Interviewer: An arginine stands among glutamates on a helix of our target, transcription elongation factor GreA from the Parcubacteria group. An 87-residue minibinder is modelled against this helix and a neighbouring loop.

The target sequence is: MTYYLTPERLEELKKELEILKGQKRNEVSERLLRAKEFGDLSENSEYVEAREEQSRVETRIYELEDMMKHVSIIKKGDGGVEARIGSTLTVEKDGVTKTFTIVGSEESKPEENKISNESPLGAAFLGKKAGDSAQVSTPNGQATYKITRVE

The starting binder is: MSQRAVHEVMKEAGASDKDIEIVEDIAPFLVYLRNRPKYQEAADYLEQAMQTEDLEEKKRLVKKLIKVFKELGEELAELAKEEAANQ

Folding the sequences together gives this model.
């Protein structure tokens, strides 16, 4: 799976990974050593809790390392075309990727993801670049889309 | 895999502290082998051991679980060697 990250976000994830591999692993190891000193591991709730934490730490490390193997860097505001009429955007909301094409009002076909430049959604996308976010008012509140690609 | 589930099923089966520690030293790292057939085999034994209320069946399943975990531990060691050689 390819992950689209800004340089800033990538740096945040690298810092998280460093903390997990250093400080967090050490803290869990110390918890496990202290719990094992009580002798009866089968009845030791502190030991069980420490193992659960260890599993969470290792799983997160795996996830972060996988992300870094499959990252594509997005440069905010400098690496792409601004969305305009005729642009096709790839966006993400709530983990779901969608594609929209901005068109004129007479060419709108929502069933084909062709949205009017005058619609709330189309207007929110105009002028945006990959790496930007667009916020749109919906009947259920604000919806935020992360723009990952503009063509 | 749930560490609590692994601990509880081994405790219920009367596994030794040594076997519990061995399995639980390996279990947090199995995410690195999640795409291996033996991972699924271990997950299946754990699930069956959690669901059975027959003690003799639970003991049998836990013995199999311990064996597969030890084999997975060997696979983890081999994976670490392969990763180092490819660096």

How should we read the comparisons?

Designer: Every structure and binding change here is a computational prediction, with no measurement behind it. Each trial compares a binder mutation with the parent sequence, meaning the best design so far.

Interviewer: What happens with phenylalanine in place of His7, on the binder's first helix?

Designer: It brings a large predicted loss. Histidine hydrogen-bonds to the backbone of target Leu41 and Ser42 and rests against Tyr47 and Val48. Phenylalanine's ring cannot form those bonds, which may be why the variant has no reliable placement.

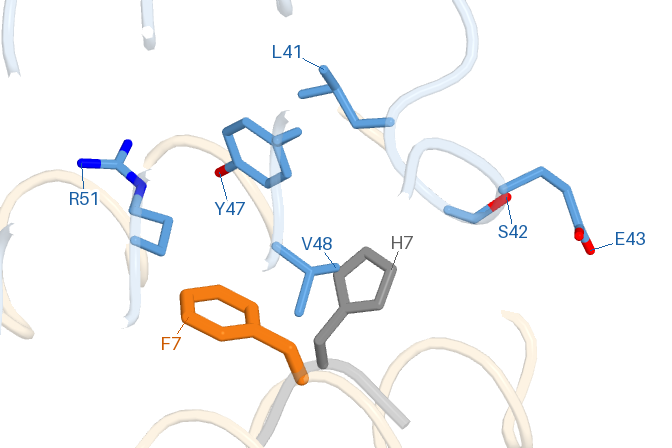
Phenylalanine (orange) in place of His7 (gray), with target residues including Leu41, Ser42, Tyr47 and Val48 in blue. These views use one predicted model apiece and draw its polar contacts as dashes; the text goes by what most predictions agree on, which may be fewer bonds.

Interviewer: And glycine in place of Asp25, on the second helix?

Designer: The predicted effect is strongly negative. Aspartate forms salt bridges with target Lys36 and that helical arginine, Arg51. Glycine removes the charge and may loosen the helix, and the binder's position becomes uncertain.

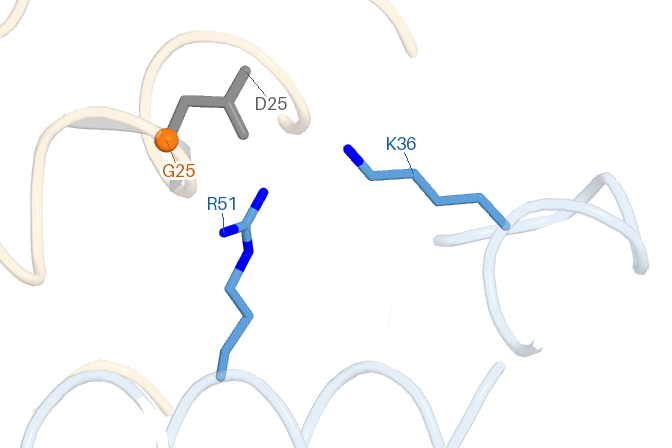
Glycine in place of Asp25, with target Lys36 and Arg51.

Interviewer: What about tyrosine in place of Pro28, further along that helix?

Designer: The modelled interface deteriorates sharply. Proline fits against target Gln54 and Ser55, whereas the variant has no convincing arrangement. Tyrosine may be too bulky for so close an approach.

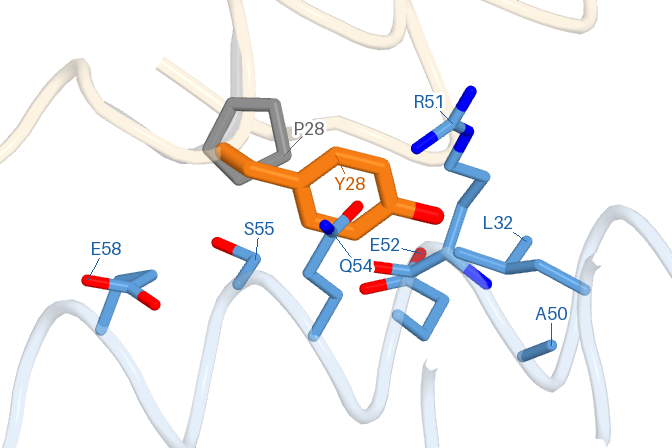
Tyrosine in place of Pro28, near target Gln54, Ser55 and Glu58.

Interviewer: How does valine in place of Lys11 fare, on the first helix?

Designer: Predicted binding is essentially unchanged, so the parent sequence stays. Valine keeps the contact with target Ser42 but gives up the salt bridge to Glu43. Other contacts shift, and a new salt bridge from binder Arg4 to target Glu52 may help compensate.

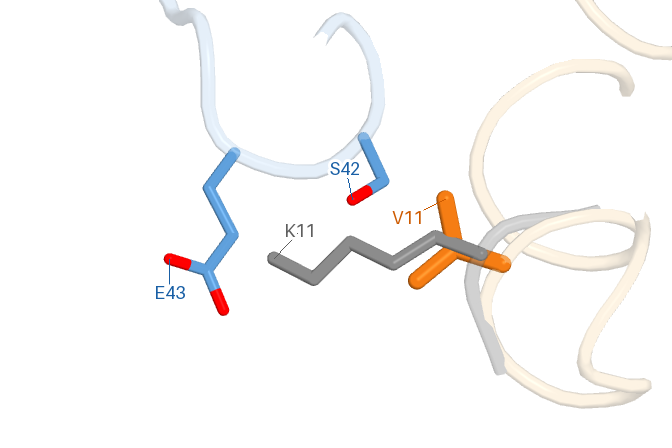
Valine in place of Lys11, with target Ser42 and Glu43.

Interviewer: What does leucine in place of Asp25 do?

Designer: This variant is predicted to bind far more weakly, with no dependable docking. Leucine suits a helix but cannot pair with target Lys36 and Arg51, suggesting that the missing charge matters.

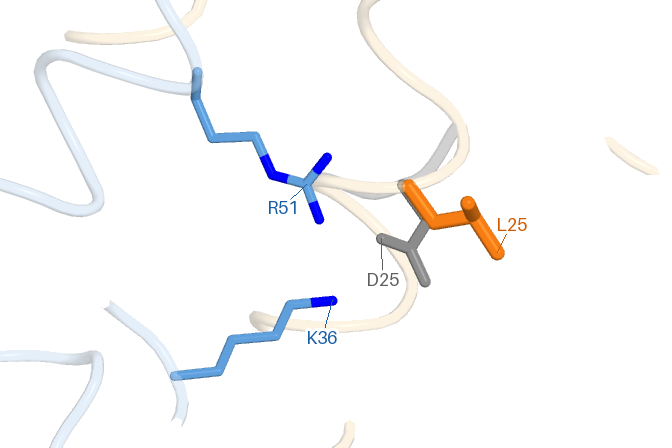
Leucine in place of Asp25, with target Lys36 and Arg51.

Interviewer: And leucine in place of Phe29, on the second helix?

Designer: The predicted loss is large. Phenylalanine lies against target Glu58, while the leucine variant cannot be placed with confidence. A flat ring may fit there better than a branched side chain.

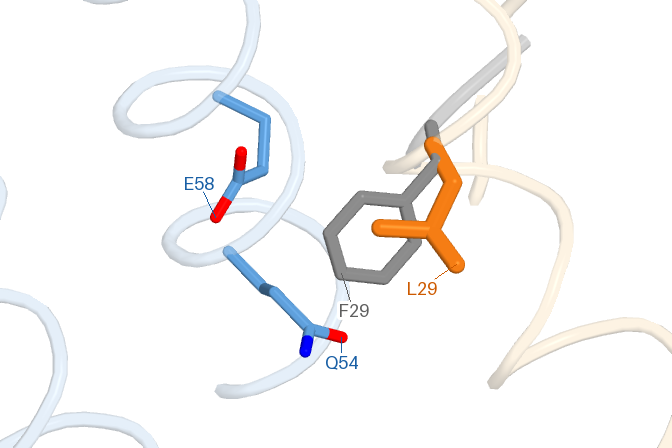
Leucine in place of Phe29, with target Gln54 and Glu58.

Interviewer: What about glycine in place of Ser2, just before the first helix?

Designer: The modelled interface deteriorates greatly, leaving the pose uncertain. Serine only grazes target Glu52, so the contacts do not explain this. It might stabilise the start of the helix, as serines often do.

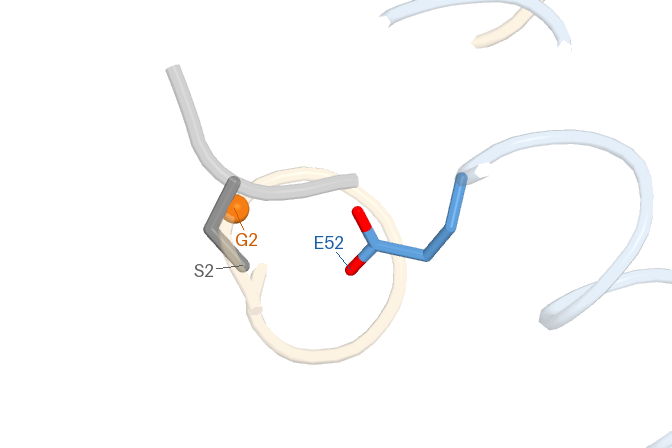
Glycine in place of Ser2, with target Glu52.

Interviewer: How does the trial of alanine in place of Ile20 turn out?

Designer: Its predicted effect is strongly negative, and no clear binding mode remains. This second-helix isoleucine only brushes target Ser42 and Tyr47, too little to explain the result. Its bulk may support the binder's own structure.

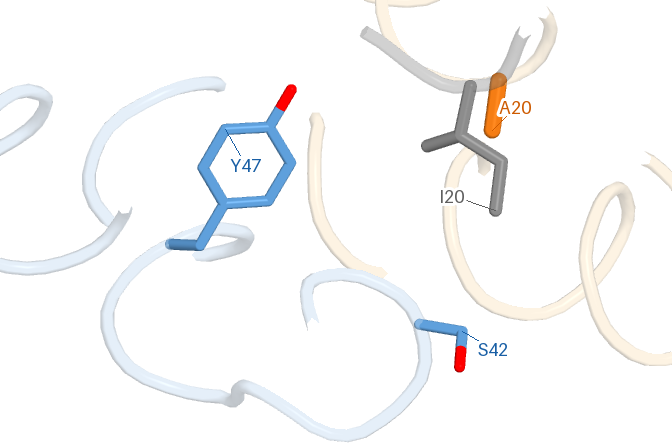
Alanine in place of Ile20, with target Ser42 and Tyr47.

Interviewer: And valine in place of His7?

Designer: That mutation gives a large predicted loss, with no trustworthy pose. Like phenylalanine, valine cannot hydrogen-bond to the target loop through its side chain, so hydrophobic contact alone seems insufficient here.

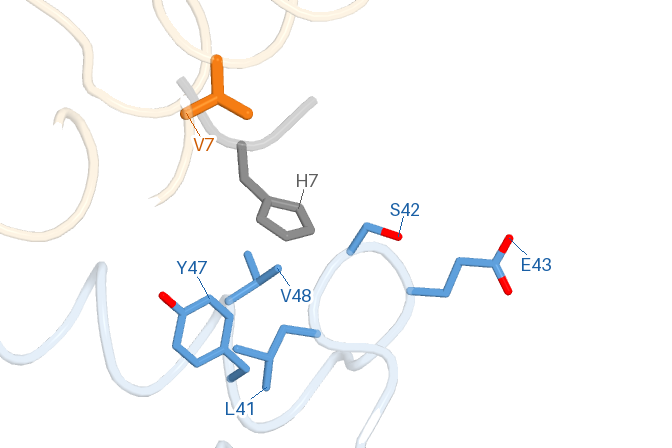
Valine in place of His7, near target Leu41, Ser42, Tyr47 and Val48.

Interviewer: What comes of serine in place of Asp25?

Designer: The binder is predicted to bind much more weakly, and its placement is unresolved. Together with glycine and leucine, this suggests that target Lys36 and Arg51 call for a negative charge, which a hydroxyl cannot supply.

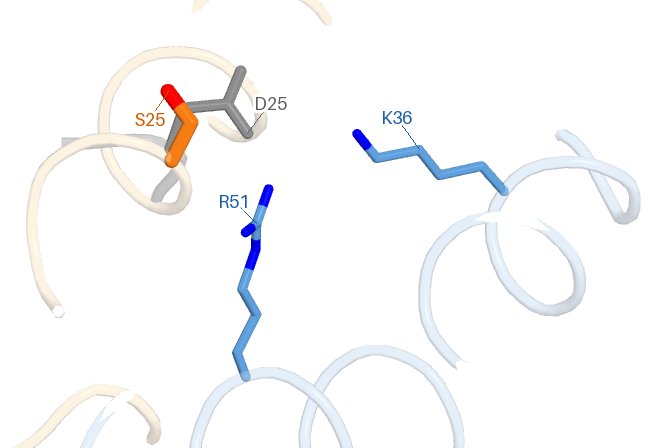
Serine in place of Asp25, with target Lys36 and Arg51.

Interviewer: What about tyrosine in place of Glu21, on the second helix?

Designer: The modelled interface deteriorates severely. Glutamate forms a salt bridge with target Lys36 and touches Leu41. Tyrosine removes the charge and adds bulk, and either could explain why no reliable complex emerges.

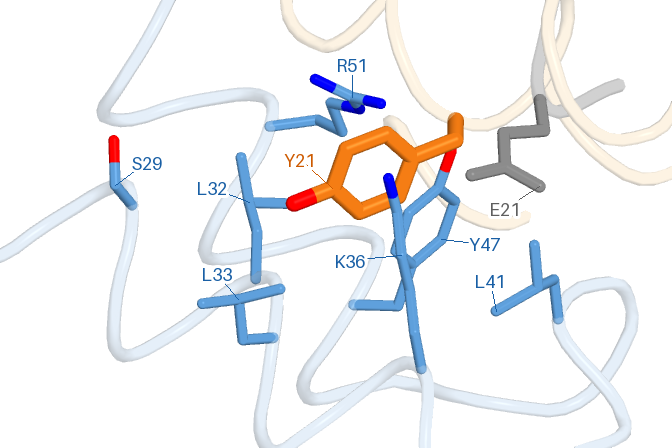
Tyrosine in place of Glu21, near target Lys36, Leu41 and Tyr47.

Interviewer: And methionine in place of Arg34, in the loop after that helix?

Designer: A large predicted loss follows, and the docking becomes doubtful. Arginine leans on target Tyr62. Its flat, positive end may suit that ring and the acidic surroundings better than neutral methionine does.

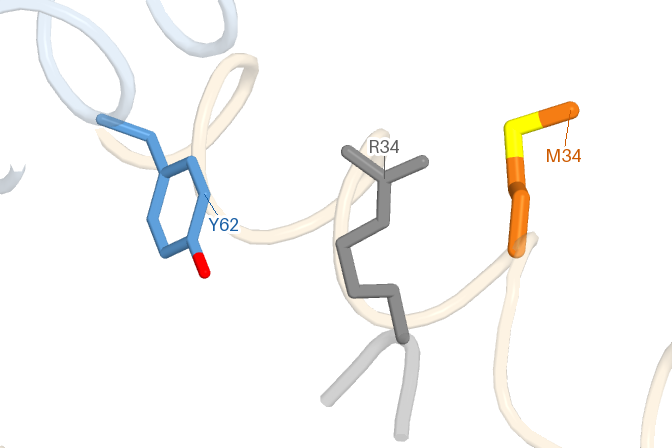
Methionine in place of Arg34, with target Tyr62.

Interviewer: How does glutamine in place of His7 compare?

Designer: The predicted effect is negative, though milder than with phenylalanine or valine. Glutamine holds no lasting target contact, and binder Gln3 loses its packing against target Arg51, Glu52 and Ser55. Histidine's shape and polarity both appear to matter.

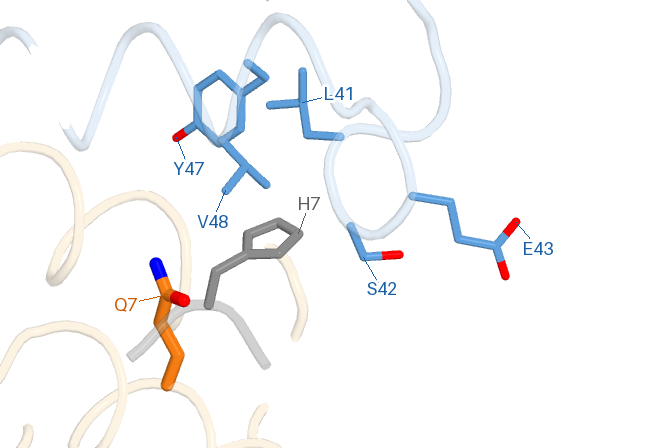
Glutamine in place of His7, near target Leu41, Ser42, Tyr47 and Val48.

Interviewer: What happens with histidine in place of Phe29?

Designer: It gives a predicted gain and enters the parent sequence. Histidine keeps a ring against target Glu58, unlike leucine, and its polarity may suit that acidic neighbour. Elsewhere, binder Arg4 trades a backbone hydrogen bond for a salt bridge with target Glu52, and binder Asp17 gains a hydrogen bond to the backbone of target Asp40. Binder Tyr32 loses its hydrogen bond to target Glu58.

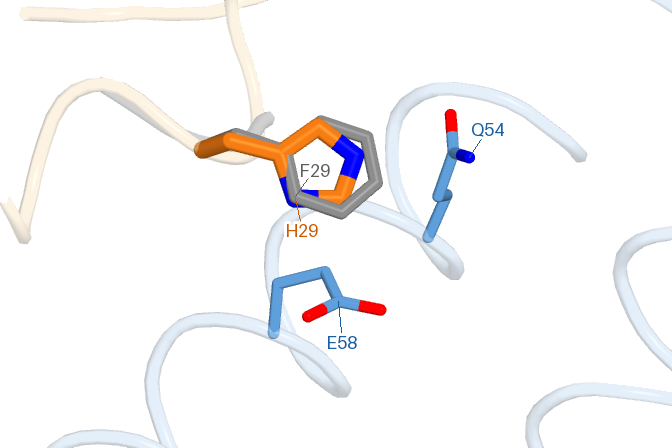
Histidine in place of Phe29, with target Gln54 and Glu58.

Interviewer: And isoleucine in place of Lys11?

Designer: This variant is predicted to bind far more weakly, with no settled pose. Lysine touches target Ser42 and forms a salt bridge with Glu43. Yet valine drops that bridge without a predicted penalty in the earlier parent sequence, so charge alone is no explanation. The larger side chain or the changed background may matter.

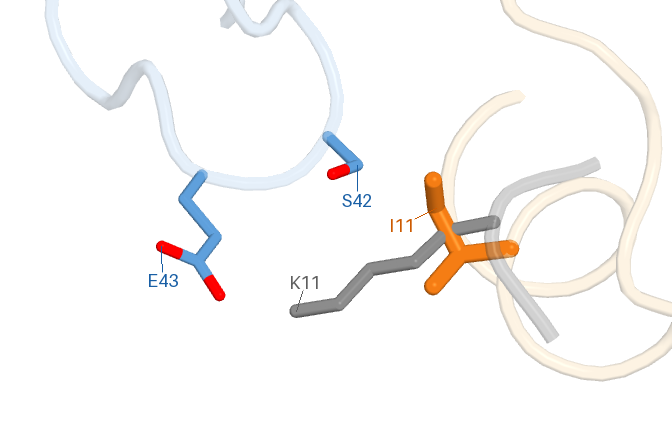
Isoleucine in place of Lys11, with target Ser42 and Glu43.

Interviewer: What about methionine in place of Glu24, on the second helix?

Designer: The modelled interface improves, and the mutation is carried forward with His29. Glutamate's hydrogen bond to target Tyr47 gives way to packing, while the contact and backbone hydrogen bond with target Arg51 persist. A flexible nonpolar chain may cover this patch without the cost of burying a charge.

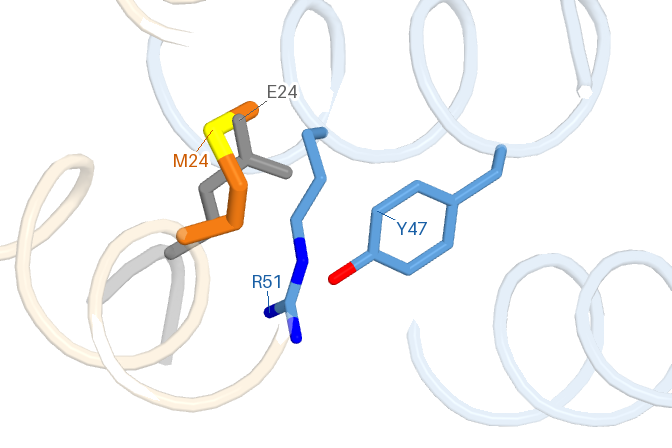
Methionine in place of Glu24, with target Tyr47 and Arg51.

Interviewer: What does tyrosine in place of Gln3 do, on the first helix?

Designer: The predicted effect is strongly negative. Glutamine lies across target Arg51, Glu52 and Ser55, but tyrosine retains only Ser55. Its large, rigid ring probably fits this spot poorly.

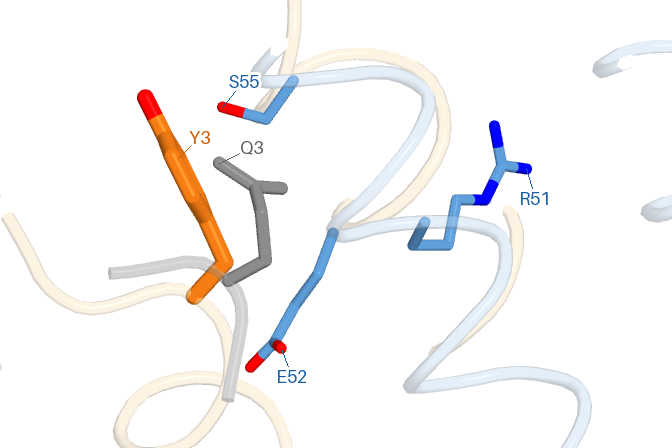
Tyrosine in place of Gln3, with target Arg51, Glu52 and Ser55.

Interviewer: And leucine in place of Gln3?

Designer: The binder is predicted to bind more tightly, so leucine joins the parent sequence. It preserves the packing against target Arg51, Glu52 and Ser55, and no new contact accounts for the gain. Closer to glutamine's size than tyrosine is, it may fill the same space while shedding water more easily.

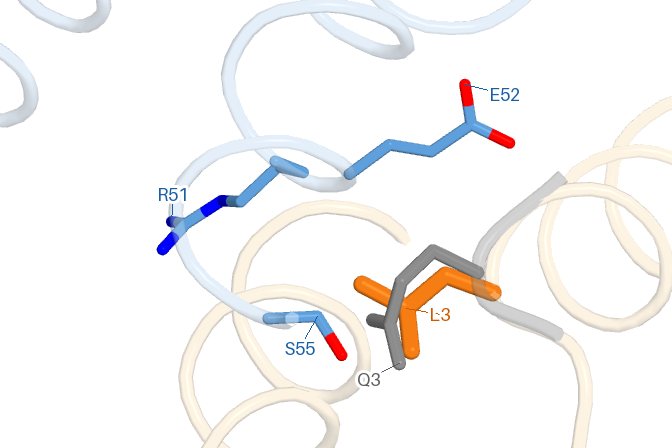
Leucine in place of Gln3, with target Arg51, Glu52 and Ser55.

Interviewer: Which design comes out best overall?

Designer: The one combining Leu3, Met24 and His29 shows a large predicted gain over the start, with a confidently modelled interface.

Its sequence is: MSLRAVHEVMKEAGASDKDIEIVMDIAPHLVYLRNRPKYQEAADYLEQAMQTEDLEEKKRLVKKLIKVFKELGEELAELAKEEAANQ

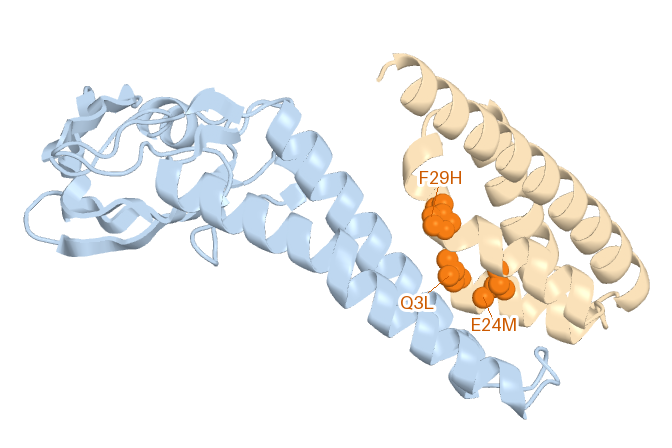
The whole complex, with the target pale blue, the binder pale orange, and binder Leu3, Met24 and His29 as orange spheres.

Interviewer: So what does this target want from a binder?

Designer: The predictions favor polar anchors combined with well-fitted packing. The anchors are histidine at binder position 7, bonding to the target's loop backbone, and acidic side chains at 21 and 25, facing target Lys36 and Arg51. For packing, they favor a medium-sized nonpolar residue at 3, methionine at 24 against target Tyr47 and Arg51, compact proline at 28, a polar ring at 29 beside target Glu58, and arginine at 34 against target Tyr62.

They disfavor tyrosine at binder positions 3, 21 and 28, neutral residues at 25, and replacing His7. Lysine is the safer choice at 11. They also favor keeping binder Ser2 and Ile20, where trimming a side chain that hardly meets the target in the starting design still brings a large predicted loss.